# Reading a nanobody interface with an F-box protein

The target is an F-box domain-containing protein from bdelloid rotifers, possibly just one domain of it. Its site is a patch of helices and loops with mixed hydrophobic, polar and charged side chains. Every structure and every effect on binding described here is predicted by computer, not measured.

Target sequence: MNRSNIHLLDLPNEILIYILKKLDNIDVLYSLFDIMNKRLNALTQEEVFSNTLDFASNIHETRIIDRFCNYILPRIHFNVKCLIVESTSMERILLATSYPNLTELKISNFQRDTLLHYLTDDSSLQYILKQQITKLSLINYDCYNAVESLTDYTKKVFIHILNYLENLEYLNIIETSNNKYRPLSIRYLSTNTFSSSNLTYLCLNVETFDDCLGLLDGRLKQLTTFIVKVHRMIKNSPIVYNSVSELYSSTIFVQTAVSFELKTIRKFMRK

Starting binder, a nanobody of 113 residues: QVQLQESGGGLVQAGGSLRLSCAASGNPYGFNYMGWYRQAPGKEREFVAAIFYEGRTHYADSVKGRFTISRDNAKNTVYLQMNSLKPEDTAVYYCASGGGSYWGQGTQVTVSS

In silico complex, binder last:
Amino acid sequence: MNRSNIHLLDLPNEILIYILKKLDNIDVLYSLFDIMNKRLNALTQEEVFSNTLDFASNIHETRIIDRFCNYILPRIHFNVKCLIVESTSMERILLATSYPNLTELKISNFQRDTLLHYLTDDSSLQYILKQQITKLSLINYDCYNAVESLTDYTKKVFIHILNYLENLEYLNIIETSNNKYRPLSIRYLSTNTFSSSNLTYLCLNVETFDDCLGLLDGRLKQLTTFIVKVHRMIKNSPIVYNSVSELYSSTIFVQTAVSFELKTIRKFMRK
Amino acid sequence: QVQLQESGGGLVQAGGSLRLSCAASGNPYGFNYMGWYRQAPGKEREFVAAIFYEGRTHYADSVKGRFTISRDNAKNTVYLQMNSLKPEDTAVYYCASGGGSYWGQGTQVTVSS
Repeated sequence: MNRSNIHLLDLPNEILIYILKKLDNIDVLYSLFDIMNKRLNALTQEEVFSNTLDFASNIHETRIIDRFCNYILPRIHFNVKCLIVESTSMERILLATSYPNLTELKISNFQRDTLLHYLTDDSSLQYILKQQITKLSLINYDCYNAVESLTDYTKKVFIHILNYLENLEYLNIIETSNNKYRPLSIRYLSTNTFSSSNLTYLCLNVETFDDCLGLLDGRLKQLTTFIVKVHRMIKNSPIVYNSVSELYSSTIFVQTAVSFELKTIRKFMRK
Repeated sequence: QVQLQESGGGLVQAGGSLRLSCAASGNPYGFNYMGWYRQAPGKEREFVAAIFYEGRTHYADSVKGRFTISRDNAKNTVYLQMNSLKPEDTAVYYCASGGGSYWGQGTQVTVSS
């Protein structure tokens, strides 16, 4: 009995995986589940296709999300370590299965009120958000016309996240240059408003340099990587200079991570 | 077509117990997440308890220790055992699946003082 070919299916699994990695994991998994070819179907269990699932970067049809939430996700859930979701589908995807190894959540186009809805002790998402998530990214954070002050916004978003997610080690708040972004206003917050013993990585935008100094006052004791974009460098002379000097001399994390803002500060201070 | 049908609601005195049931049908892939939500008059709908296909459970803090959720996967049915009921537990209880994509019609629970 002669076989005449071919082709993609004759390749070793390593080469098939290399080719399939050029595609989005959602598309690979959707195409391979229940396919007649047992070898291709078995690839759905490879961790590389399930470790990070991005439900946000492409517009997915409702039937694709339906099949993932009702069928595919429960069958790969042990491999899922990172989910990228939009606010409109976040609850549905996070409740599709129990995700025993999920530690990283990236949320696109997320509004404050949606975030606050899920960050409560009576929330359907408490089981995973409060203690299991250690890395949170707010990507393409939707900045709309709000009447509230930047200080109130900072309290409702930044402070609430740090207080609610008890094991958070990594916080990244990414805003695009095209959005009406909202820099955090930390400098007016009292010293007892927040602290963290677990946060090691912090990346965010602040309004002024004094806000940056407010984050370096020792409340974030484990911080080793601090990446901050300062919207406006205000020459508020004695307070700014004194705070930087004390923080630089007294904290270990200044030695390891704050590369570009320290360089900016040093240039500013030499004038 | 997905259908969720609740039963087992009623009137009970404070300190009493009720058991709610929700039978689910119409999804060829089954129902992984099944949960209970409740809505008191004049209040927003709130989460009560959920159970996943593999048996992992999650409860709102307000009901922990008093309510127990369970399921029979062969029947696609979820149960909510409600013990030590309080007047503040009075609400319409809704069964939900698909992370809130599918809802039942609700069953009334009234706890008299």

The helical part of the site includes target N70, Y71, P74, R92 and L95, while loops supply T97, S98 and much of the stretch from D121 to Y127. Numbering is sequential along each chain and follows no antibody scheme. All mutations are in the binder, and each mutant is compared with the running best, initially the starting design.

## 1. G99Y+Y102F

In CDR3, G99 only grazes target E91, R92 and L95, and Y102 has no lasting contact. What happens when the first gains a ring and the second loses its hydroxyl?

Result: The mutant ranks far worse, and no reliable pose emerges. Tyrosine may crowd a spot that suits glycine, although the two mutations cannot be judged separately.

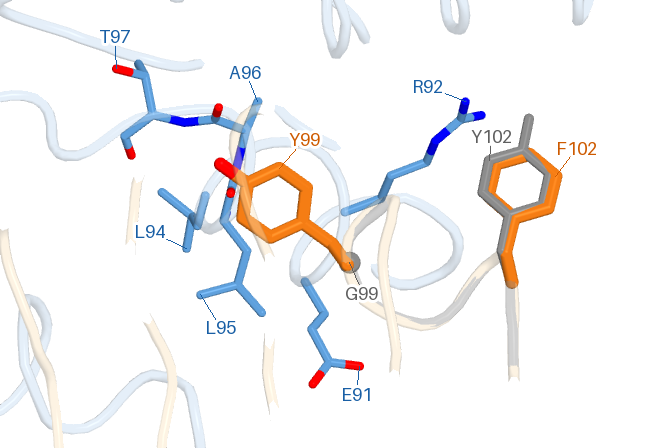
G99Y+Y102F laid onto the earlier pose near target E91, R92 and L95, with old side chains gray, new ones orange and target residues blue. These views use one predicted model apiece and draw its polar contacts as dashes; the text counts only contacts that most of the models share.

## 2. E54T+Y59T

In CDR2, E54 hydrogen-bonds to target S98, while Y59 brushes target Q126. Can threonine serve in both places?

Result: This pair ranks worse, with its placement on the target uncertain. Threonine may be too short to reach S98, but the loss of the ring at 59 could also matter.

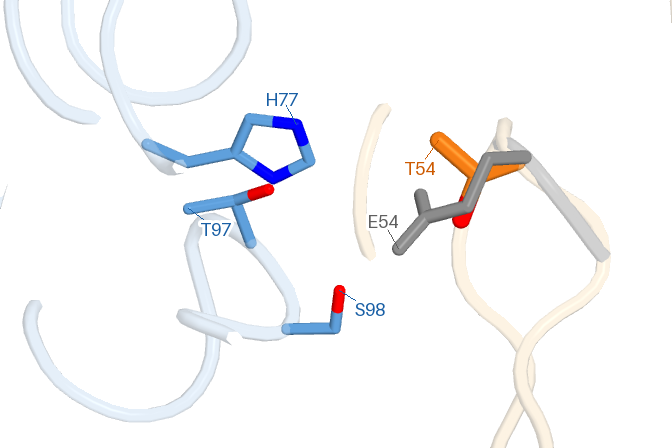
E54T laid onto the earlier pose, beside target H77, T97 and S98.

## 3. R56K

R56, also in CDR2, lightly touches target S98, P100, Y127 and Q132. Does it matter which side chain carries its positive charge?

Result: Lysine ranks better, and R56K is carried forward in the running best. K56 only skims target Y127, so no new contact explains the gain. Perhaps a slimmer side chain is easier to accommodate at this edge.

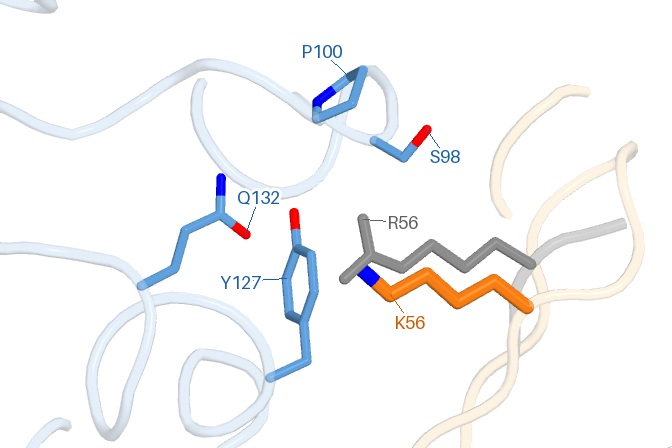
R56K with target S98, P100, Y127 and Q132.

## 4. Y59E+Y102N

In the running best, Y59 grazes target D121 and Q126, and Y102 grazes target N70. How does the design respond to smaller, more polar replacements?

Result: It ranks worse. E59 still brushes Q126, N102 makes no consistent contact, and binder N32 loses its packing against target T97. An extra negative charge near an acidic loop could be unfavorable, or either ring may help support the binder's loops.

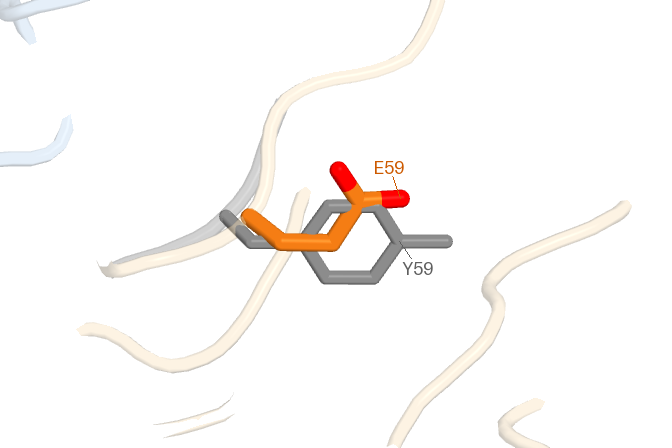
Y59E, with no target residue near enough to be drawn.

## 5. H58F

H58 in CDR2 now hydrogen-bonds to the backbone of target S124 and rests against S124 and Y127. Can one aromatic ring stand in for another?

Result: Phenylalanine ranks far worse, leaving no dependable model of the complex. It is larger than histidine and lacks the ring nitrogens that form hydrogen bonds, so a compact, polar ring seems to suit this loop.

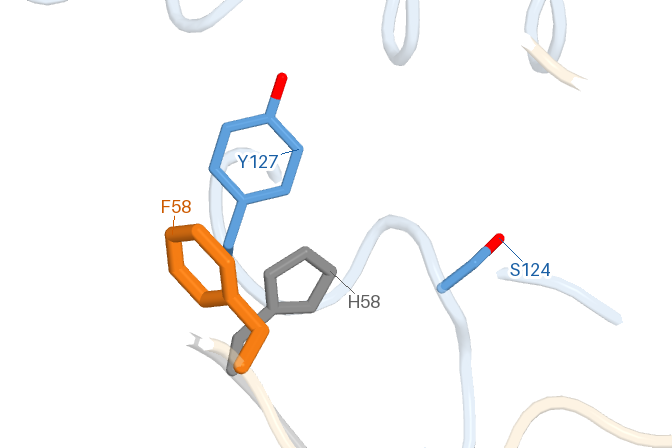
H58F beside target S124 and Y127.

## 6. Y33K+H58N

Y33 in CDR1 lies against target L95, and H58 meets target S124 and Y127. What do a charged chain at 33 and a small amide at 58 bring?

Result: Together they rank far worse, and the binder cannot be placed with confidence. Lysine is a poor chemical match for leucine, and asparagine can hydrogen-bond but offers Y127 no ring. Either could be responsible.

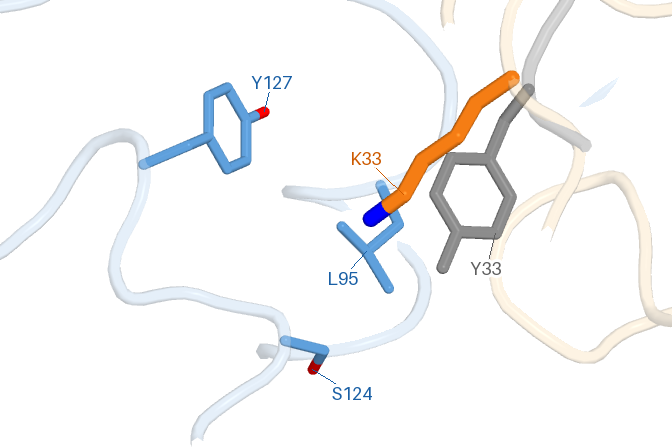
Y33K laid onto the earlier pose, with target L95, S124 and Y127.

## 7. Y29Q+Y33F

Two CDR1 tyrosines meet the helices, Y29 at target Y71 and Y33 at target L95. How do glutamine and phenylalanine compare?

Result: The mutant ranks far worse, even though both contacts survive and Q29 adds a hydrogen bond to target R75. Binder E46 also comes close to target D122, a like charge. That repulsion, the missing ring at 29 or the missing hydroxyl at 33 may outweigh the new bond.

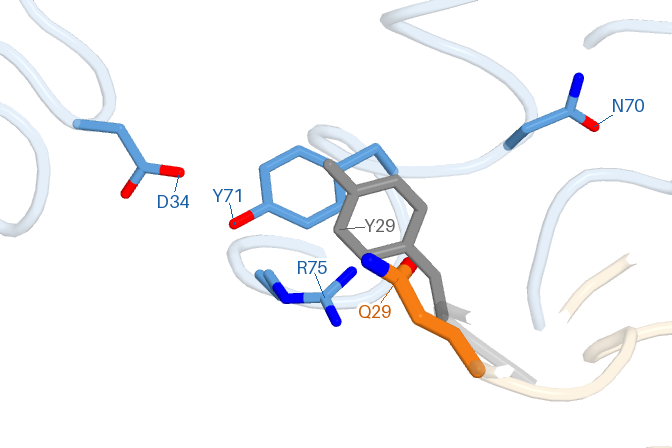
Y29Q among target D34, N70, Y71 and R75.

## 8. F52H+Y59S

F52 in CDR2 sits against target T97, S98 and Y127, whereas Y59 just reaches target D121 and Q126. What follows from a polar ring at 52 and a serine at 59?

Result: A far worse rank follows, with no trustworthy pose. Histidine may fill the space less well than the larger, hydrophobic phenylalanine, though Y59S could share the blame.

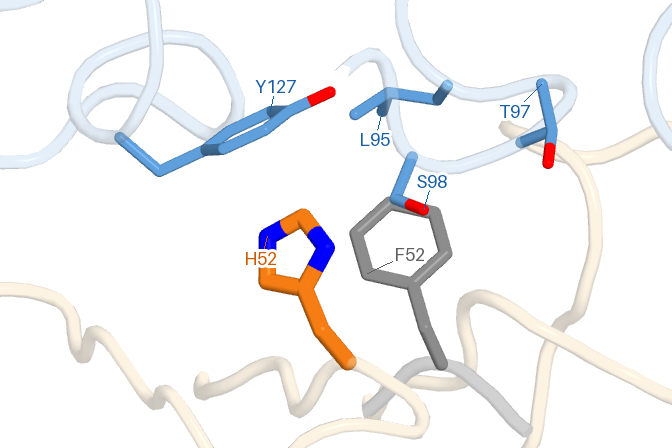
F52H with target L95, T97, S98 and Y127.

## 9. Y29S

Y29 packs against target Y71. What does a small hydroxyl side chain do in its place?

Result: On its own, this mutation ranks far worse. S29 leaves Y71 and only grazes target N70 and R75, while binder N32 loses its contact with target T97. Consistent with the Y29Q mutant, the aromatic ring probably helps seat CDR1 against the helices.

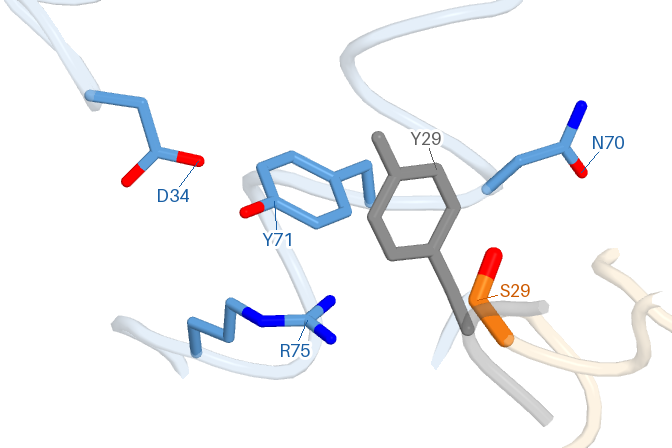
Y29S near target D34, N70, Y71 and R75.

## 10. S101G

S101 in CDR3 hydrogen-bonds to target R92. What is the effect of removing its small side chain?

Result: Glycine ranks far worse and yields no convincing pose. It has no side chain to accept a hydrogen bond from arginine, and its flexibility may also loosen the loop.

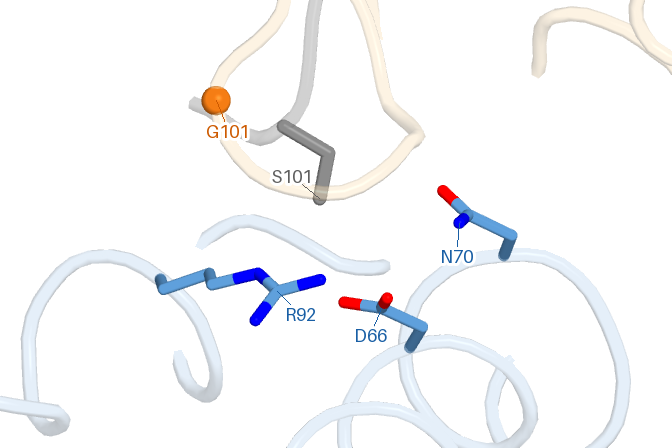
S101G laid onto the earlier pose, near target D66, N70 and R92.

## 11. E54Q+Y59K

E54 hydrogen-bonds to target S98, and Y59 lies at the margin by target D121 and Q126. How does the binder fare with one negative charge fewer and one positive charge more?

Result: It ranks far worse, and its position is left unresolved. Glutamine keeps the length of glutamate, so the charge at 54 may matter. However, both mutants at 54 also replace Y59, whose loss could explain them equally well.

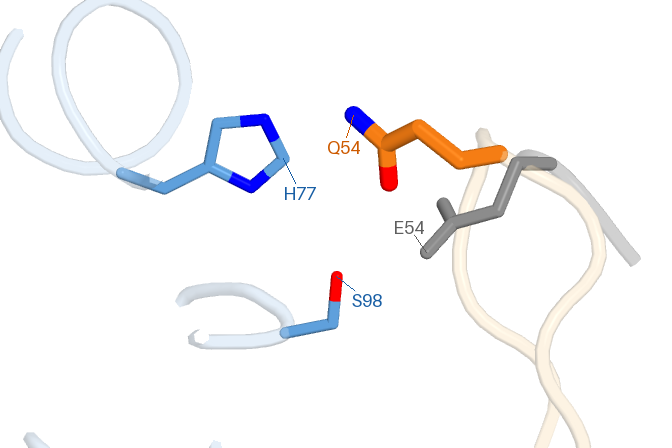
E54Q beside target H77 and S98.

## 12. F52L+S101H

F52 contacts target T97, S98 and Y127, and S101 bonds to target R92. Can leucine and histidine take over these roles?

Result: The combination ranks far worse, without a reliable binding arrangement. Leucine is hydrophobic but lacks a flat face, and a rigid histidine ring may be poorly angled toward R92. Their separate effects are unknown.

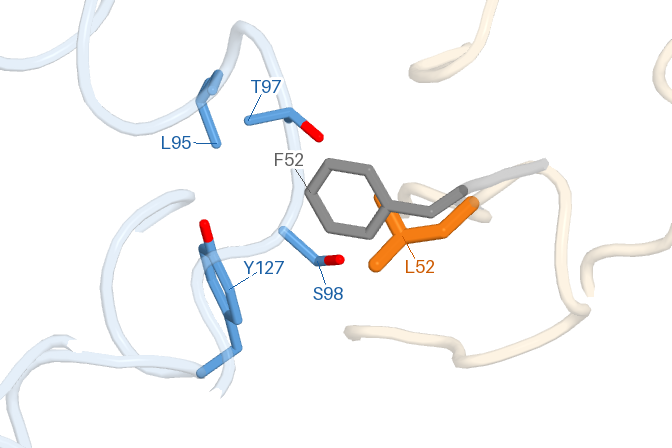
F52L laid onto the earlier pose, with target L95, T97, S98 and Y127.

## 13. K56W

K56 makes only glancing contact with target Y127. What happens with a broad aromatic side chain next to that tyrosine?

Result: Tryptophan ranks far worse, and no credible pose is found. Since lysine also outranks arginine here, the position seems to favor a slender side chain, and losing the positive charge may add to the cost.

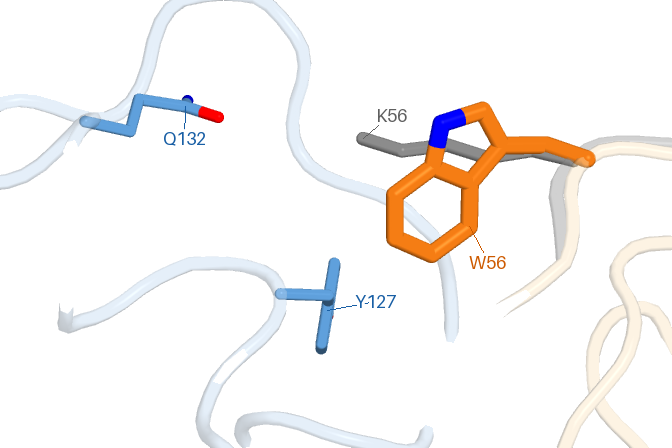
K56W beside target Y127 and Q132.

## 14. S101Q+Y102W

S101 hydrogen-bonds to target R92, while Y102 just brushes target N70. How do larger side chains fare at both CDR3 positions?

Result: This mutant ranks better and becomes the running best. Q101 keeps the hydrogen bond to R92, and W102 now packs against N70. A flexible amide suits arginine, and the broader ring plausibly adds contact surface, but neither mutation is tested alone.

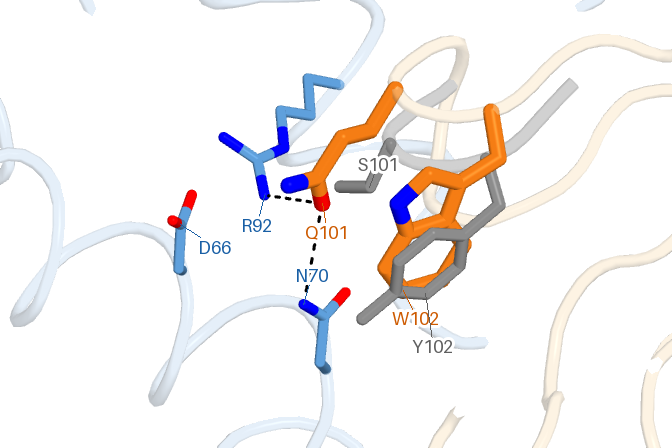
S101Q+Y102W with target D66, N70 and R92.

## What the predictions favor

The best design overall carries R56K+S101Q+Y102W. It ranks far better than the start, and its interface is predicted with moderate confidence.

Final sequence: QVQLQESGGGLVQAGGSLRLSCAASGNPYGFNYMGWYRQAPGKEREFVAAIFYEGKTHYADSVKGRFTISRDNAKNTVYLQMNSLKPEDTAVYYCASGGGQWWGQGTQVTVSS

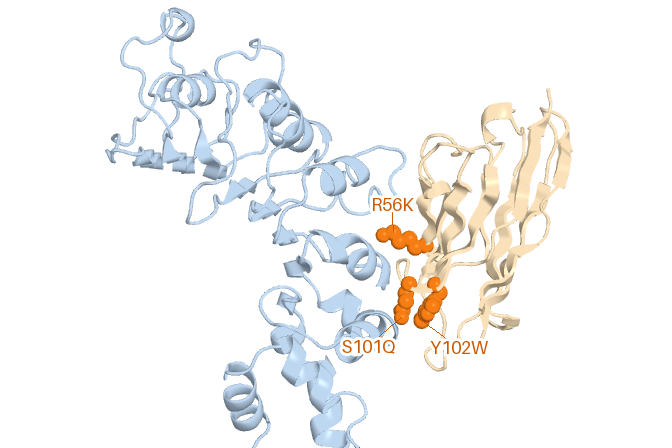
The final complex, with the target pale blue, the binder pale orange and side chains that differ from the start as orange spheres.

Against the helices, the predictions favor aromatic residues: binder Y29 on target N70 and Y71, Y33 on target L95, and W102 on target N70. Binder N32 rests on target P74 and T97. Position 101 appears to need a hydrogen-bond acceptor such as serine or glutamine facing target R92.

Against the loops, they favor binder F52 on target T97, S98 and Y127, E54 bonded to target S98, and a slim lysine at 56. Histidine is preferred at 58, although in the final model it only packs against target Y127, without its earlier hydrogen bond. The binder framework contributes too, with Y37 and F47 meeting target S124 and residues 60 to 62 lying along target D121 and D122. These positions are untested, including binder D61 with its like charge near D121.

The clearest things to avoid are serine at 29, tryptophan at 56, phenylalanine at 58 and glycine at 101. On the weaker evidence of paired mutations, the predictions also favor keeping G99 small and leaving Y59 alone, despite its faint contacts.